Engineer: The target is a DUF4296 domain-containing protein from Flavobacterium: MKKIFAFVVLFFAFTMNSFAQQEEVREEIALLAKSDAKEITEYLELGDTELSDFYRLFYYKHDELSKSTNEERKAVISKSVKASIEASITPDKLKKLNTNPKLFKKLTH

The starting design is a nanobody: QVQLVESVGGLVQPGDSLRLSCAASGPTFSKLDFAWFRQVPGKEREFVSHILPAGFTFYADSVEGRFTISRDSAKRTVYLQMNTLAPEDTAAYYCAASSEFVLSIRDPDEYDSWGQGTLVTVSS

Predicted starting complex, target first:
Amino acid sequence: MKKIFAFVVLFFAFTMNSFAQQEEVREEIALLAKSDAKEITEYLELGDTELSDFYRLFYYKHDELSKSTNEERKAVISKSVKASIEASITPDKLKKLNTNPKLFKKLTH
Amino acid sequence: QVQLVESVGGLVQPGDSLRLSCAASGPTFSKLDFAWFRQVPGKEREFVSHILPAGFTFYADSVEGRFTISRDSAKRTVYLQMNTLAPEDTAAYYCAASSEFVLSIRDPDEYDSWGQGTLVTVSS
Repeated sequence: MKKIFAFVVLFFAFTMNSFAQQEEVREEIALLAKSDAKEITEYLELGDTELSDFYRLFYYKHDELSKSTNEERKAVISKSVKASIEASITPDKLKKLNTNPKLFKKLTH
Repeated sequence: QVQLVESVGGLVQPGDSLRLSCAASGPTFSKLDFAWFRQVPGKEREFVSHILPAGFTFYADSVEGRFTISRDSAKRTVYLQMNTLAPEDTAAYYCAASSEFVLSIRDPDEYDSWGQGTLVTVSS
């Protein structure tokens, strides 16, 4: 009885810790993505539709970066995110973003 | 409920190009996420590409730079342009869609509508 109970408690504690780690990573990715999305939409004076769309783009960025094990893949992710931003905003907004290269680099990395 | 119908695939040579299309019927095309997956017999379905309603695109490493996903709301159609095809690209290609917000784009379980699949064979 005690040995079986102790084994079951250790198994549940192990599985709960694994779920907590996965949830913590997903929460961190979401927070980073929300921060990036808020920053670009506020800077470029965009609306709620663009906020939601950029949240999904930046969630992809941070999720893929968290899983990447080499710099070549990270560069591909950064290039893809940059291309997506450039294709999604008007030329005037892109000109404005290009006047803040520190922000643009932060959003793509 | 969205119904998806892929174009006829084909048999091509290495280095060739092929364009797949996916006709989507249903009331909410402009709000849907779309993706392409592929499957080789005996293997799990593999993520190929994803496109958001806003037009943001994402690609698997193996196809980045060679494949392009696009959408045309007027034609209610999603496309996969496949360039520089290699024997490793031989697979059944599936169009997929989700009416729900997809964040884990590589996960097939995130998609609630699927086409029947179309075979693309690249000769070896």

How does it sit on the target?

Analyst: Its CDR2 and CDR3 loops lie against a helical surface. All structures here are computed, and each outcome reflects how a prediction model rates the interface, with nothing measured. Numbering is sequential along each chain, rather than by an antibody scheme.

Target Arg56 forms a salt bridge with binder Asp33, hydrogen-bonds to the backbone of Val102, and touches Leu52, Phe101 and Leu103. Binder Phe56 and Phe58 cover a patch around target Leu57. Two more salt bridges join binder Asp61 to target Arg73 and binder Arg106 to target Glu64.

Engineer: What does S104D in CDR3 do?

Analyst: It is predicted to be harmless, scoring about level with the start. Neither serine nor aspartate keeps a contact with the target, so the added charge has no evident partner. The starting design remains the current lead.

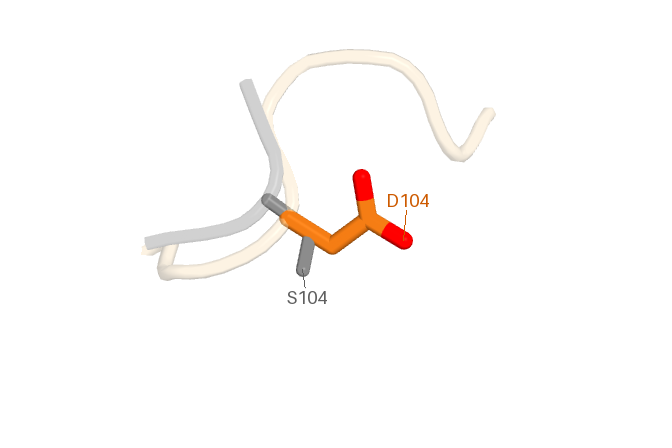
S104D, with no target residue near enough to draw; close-ups show the old side chain in gray, the new in orange and target residues in blue. These views use one predicted model apiece and draw its polar contacts as dashes; some don't hold up in repeat predictions, and the text doesn't count them.

Engineer: And L52E in CDR2?

Analyst: That variant scores far below the current lead. Leucine rests against target Arg56, while with glutamate the nanobody cannot be placed reliably. An acid might seem suited to arginine, but target Asp53 is also close and may repel it.

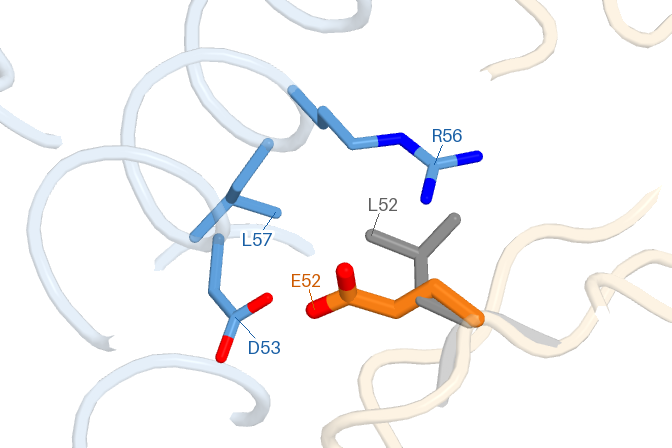
L52E laid onto the earlier design's pose, with target Asp53, Arg56 and Leu57.

Engineer: What about I105V in CDR3?

Analyst: It is predicted to be helpful and becomes the current lead. Isoleucine packs against target Tyr60, whereas valine, one carbon smaller, only grazes it. Elsewhere, target Arg73 gains a hydrogen bond with the backbone of binder Tyr59 and a salt bridge with binder Glu64. The smaller side chain may let the nanobody settle differently.

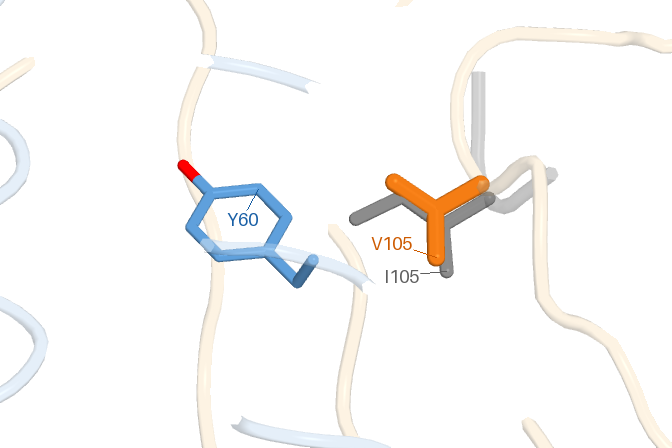
I105V beside target Tyr60.

Engineer: With Val105 in place, how does S104D fare?

Analyst: Here it scores far below the current lead and is dropped. Ser104 has no lasting target contact, and the variant has no dependable binding pose, so contacts do not explain the result. The same mutation can evidently behave differently when its neighbor changes.

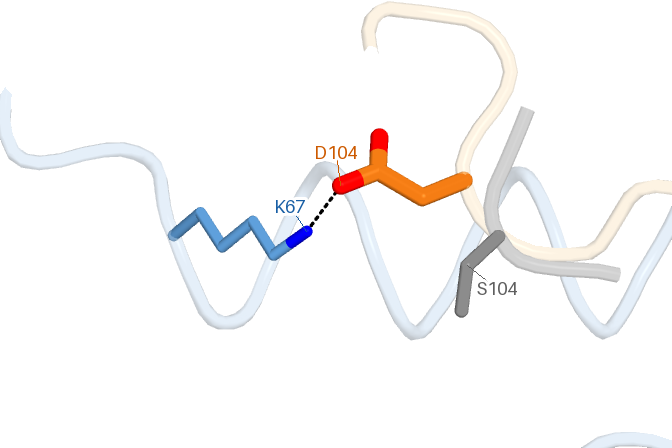
S104D with target Lys67.

Engineer: What happens with E110D, further along CDR3?

Analyst: It is predicted to be harmful. Neither acid contacts the target consistently, yet both new bonds to target Arg73 disappear, and binder Leu103 leaves target Tyr55. Shortening the side chain may act indirectly through the loop's shape. Glu110 stays.

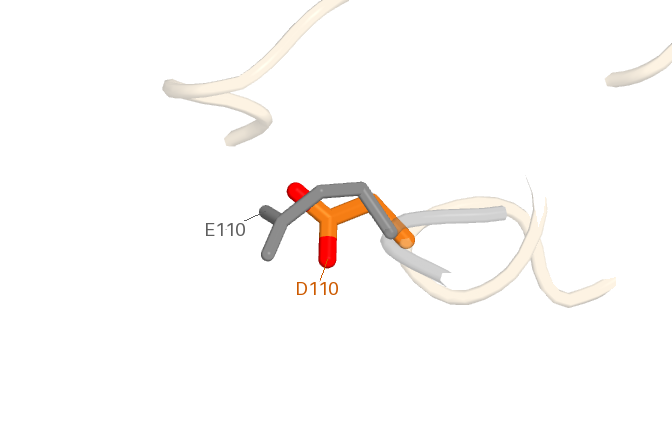
E110D, with no target residue near enough to draw.

Engineer: And V105Q?

Analyst: The variant falls far below the current lead. Valine lightly brushes target Tyr60, and glutamine leaves the placement uncertain. With valine also outscoring isoleucine, the position seems to prefer a compact, nonpolar side chain.

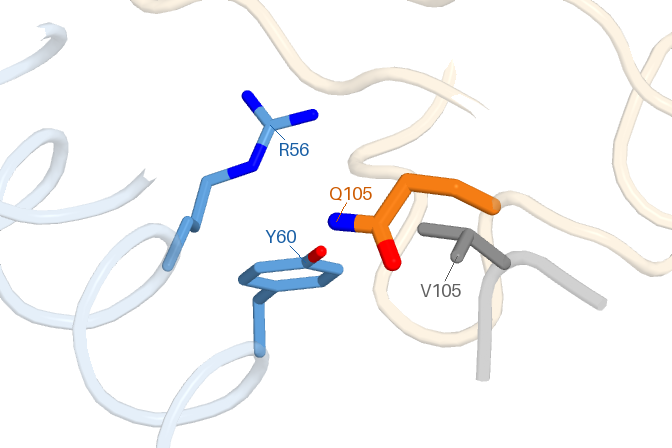
V105Q with target Arg56 and Tyr60.

Engineer: How about F56L in CDR2?

Analyst: It is predicted to be very harmful. The phenylalanine spans target Asp53, Phe54, Leu57, Ser84 and Ser88, and the leucine variant finds no convincing pose. Leucine is still hydrophobic, but probably cannot cover the surface that the broad, flat ring does.

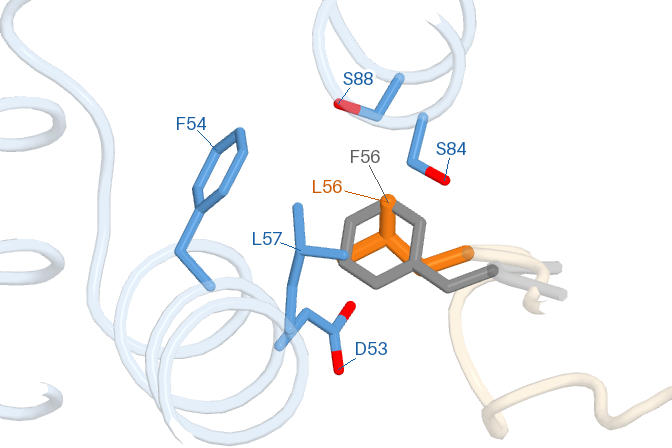
F56L among target Asp53, Phe54, Leu57, Ser84 and Ser88.

Engineer: What does F58Y do in the same loop?

Analyst: It scores far below the current lead. Phe58 lies against target Leu57 and Tyr60, and adding a hydroxyl leaves no trustworthy model of the complex. There may be no room for that group, or no partner to offset the cost of burying it.

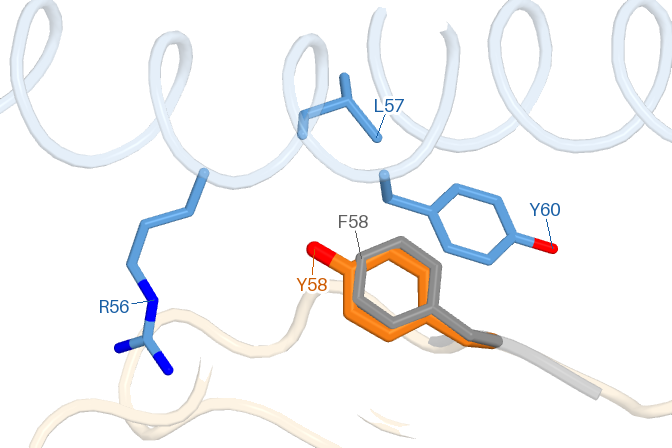
F58Y with target Arg56, Leu57 and Tyr60.

Engineer: And T57I, between those two rings?

Analyst: That mutation is predicted to be harmful. Threonine skims target Ser80 and Ser84, while isoleucine skims only Ser80. Binder Tyr59 and Glu64 also lose their bonds to target Arg73, suggesting that the larger, nonpolar group shifts this edge of the interface. The current lead still carries only I105V.

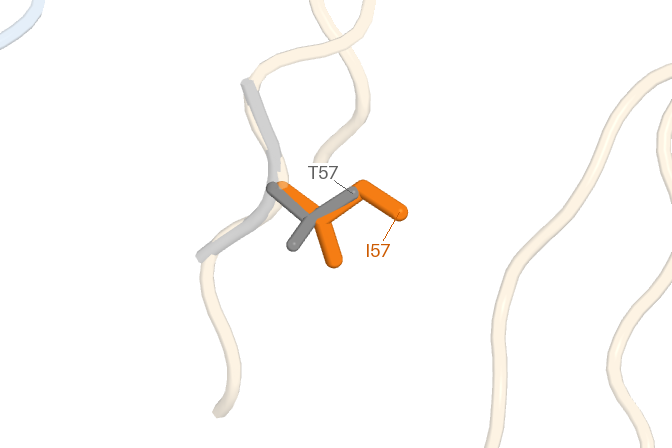
T57I, with no target residue near enough to draw.

Engineer: What comes of L52T?

Analyst: It scores above the current lead and replaces it. Threonine keeps the contact with target Arg56, and it both touches and hydrogen-bonds to target Asp53. A small hydroxyl donor plausibly suits that acid, to which leucine offers no bond and glutamate presents a like charge.

Other contacts rearrange. Binder Phe58 trades target Tyr60 for Arg56, and binder Arg106 comes to rest on that tyrosine. Binder Ala54 loosens from target Asp53, and binder Tyr59 loses its backbone bond to target Arg73.

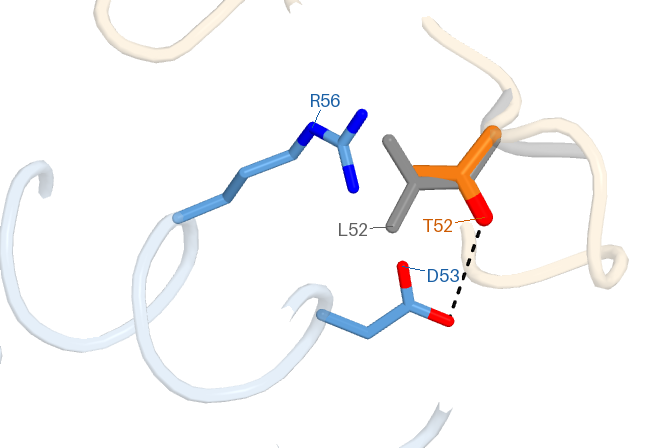
L52T with target Asp53 and Arg56, the old binder laid onto the new pose.

Engineer: How does L103D in CDR3 do?

Analyst: It is predicted to be very harmful, so Leu103 stays. Leucine sits against target Tyr55 and Tyr59, while the aspartate variant has no clear docking position. A short, charged group is probably a poor substitute for hydrocarbon against those aromatic rings.

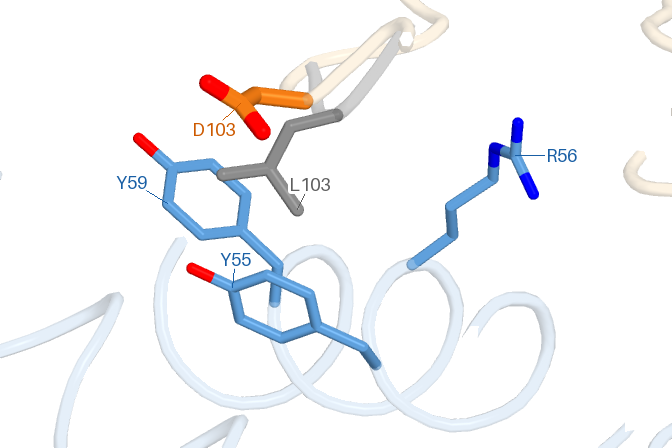
L103D laid onto the earlier design's pose, with target Tyr55, Arg56 and Tyr59.

Engineer: And A54S in CDR2?

Analyst: This mutation is predicted to be helpful and joins the current lead. Alanine makes only glancing contact with target Thr49 and Asp53, whereas serine hydrogen-bonds to Asp53. That acid now has both Thr52 and Ser54 as binder partners, which likely accounts for the gain.

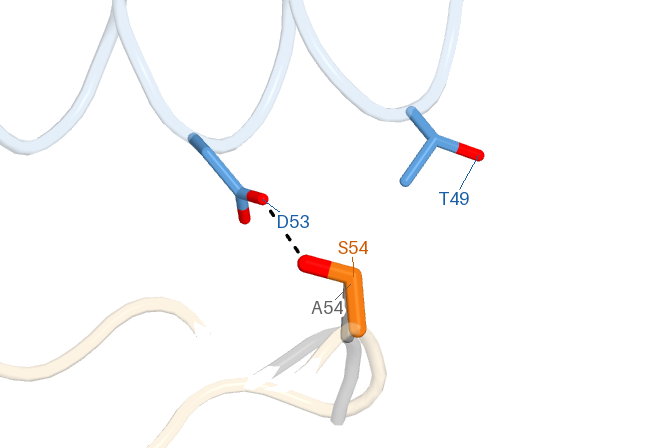
A54S with target Thr49 and Asp53.

Engineer: What about D109N in CDR3?

Analyst: It is predicted to be harmless, with about the same standing as the current lead. Neither residue holds a target contact, so removing the charge seems to matter little. It is not carried forward.

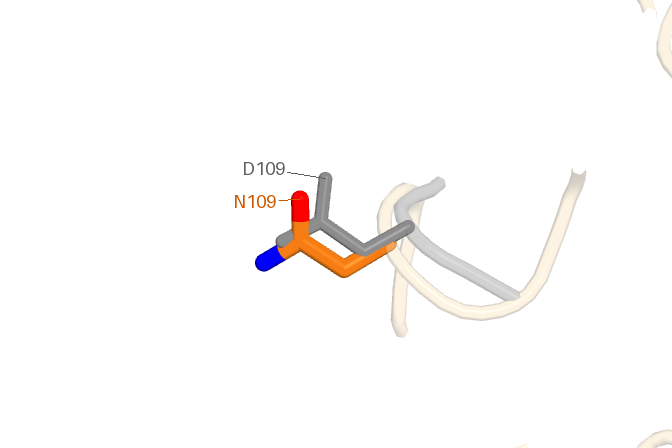
D109N, with no target residue near enough to draw.

Engineer: What happens with P53A in CDR2 and F101L in CDR3 together?

Analyst: The pair scores far below the current lead. Proline's faint contact with target Arg56 disappears. Phe101 covers target Ser52, Tyr55 and Arg56, but leucine reaches only Arg56. Binder Val102 also loses its backbone bond to that arginine, Thr52 its packing against target Asp53, and Arg106 its contact with target Tyr60.

Binder Phe58 and Asp61 gain contacts with target Tyr60 and Val76, respectively, apparently too little to compensate. Losing proline's rigidity, the aromatic ring or both could be responsible, since neither mutation appears alone.

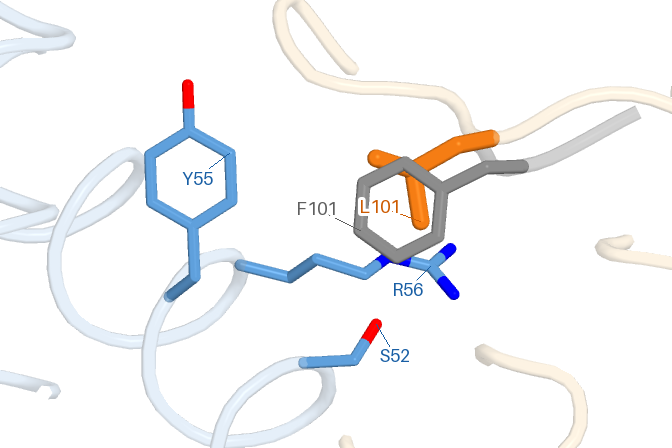
F101L with target Ser52, Tyr55 and Arg56.

Engineer: And S104D together with R106L, both in CDR3?

Analyst: This variant scores above the current lead and takes its place. Position 104 lies against target Tyr59 before and after, and position 106 likewise stays on target Tyr60. Leucine may suit that ring while removing a positive charge that, in the starting design, sits near target Arg73. However, Asp104 brings a negative charge close to target Asp63. The contacts do not clearly explain the gain, and neither mutation can take the credit alone.

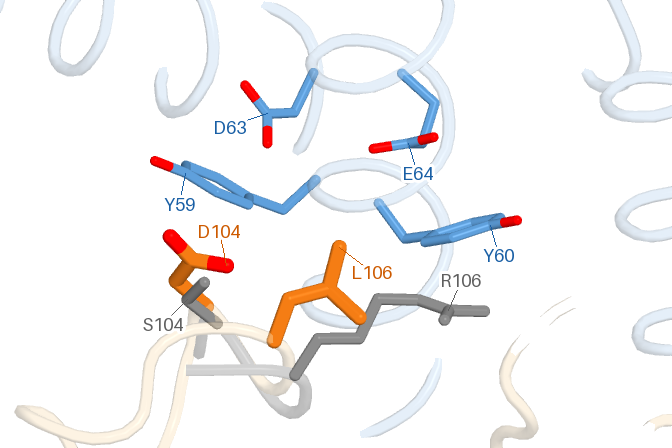
R106L and S104D with target Tyr59, Tyr60, Asp63 and Glu64.

Engineer: What does D104M do from there?

Analyst: It is predicted to be harmful, so Asp104 stays. Methionine keeps the contact with target Tyr59 and removes the like charge beside target Asp63, while binder Asp61 gains a contact with target Val76. Those changes look favorable, so they leave the decline unexplained.

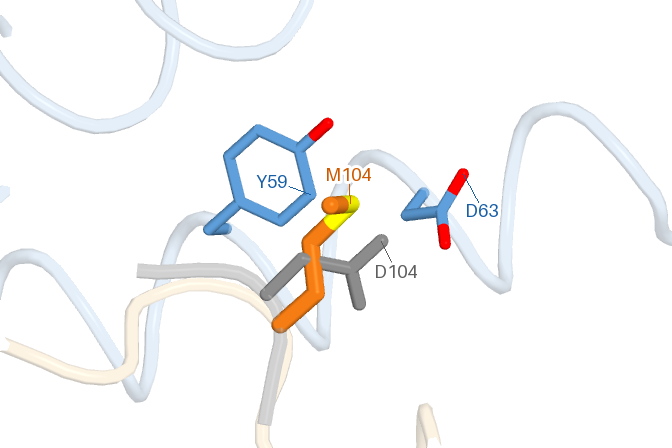
D104M with target Tyr59 and Asp63.

Engineer: Which design comes out best overall?

Analyst: The one carrying L52T, A54S, S104D, I105V and R106L. It scores far above the start, and its interface is predicted with confidence. Its sequence is: QVQLVESVGGLVQPGDSLRLSCAASGPTFSKLDFAWFRQVPGKEREFVSHITPSGFTFYADSVEGRFTISRDSAKRTVYLQMNTLAPEDTAAYYCAASSEFVLDVLDPDEYDSWGQGTLVTVSS

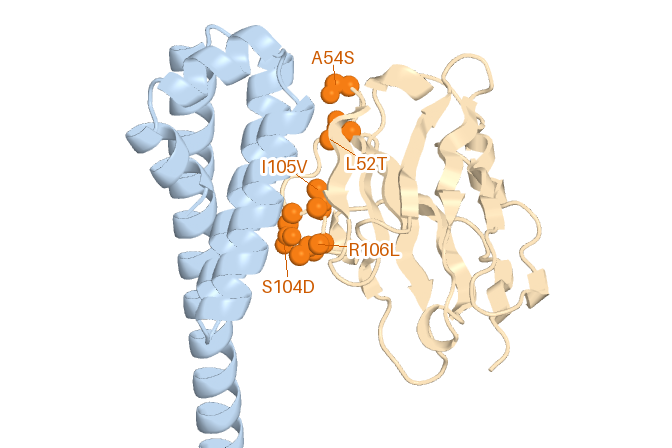
The whole final complex, with the target in pale blue, the binder in pale orange and side chains that differ from the start as orange spheres.

Engineer: What does this target want from a binder?

Analyst: The predictions favor surrounding target Arg56 with the binder's Asp33 salt bridge, the Val102 backbone and close packing, while binder Asp61 pairs with target Arg73. Beside target Asp53, they favor small hydroxyl side chains at binder positions 52 and 54.

The binder's nonpolar contacts come from phenylalanine at 56 and 58, leucine at 103 and compact valine at 105. Phe101 and Leu106 also belong to the favored interface, though their evidence comes only from paired mutations. Aspartate at 104 depends on its surroundings and needs judging afresh in each design.

The predictions argue against acids at binder positions 52 or 103, glutamine at 105, losing the ring at 56 and adding a hydroxyl at 58. They also favor keeping Thr57 and Glu110, even though these touch the target little or not at all.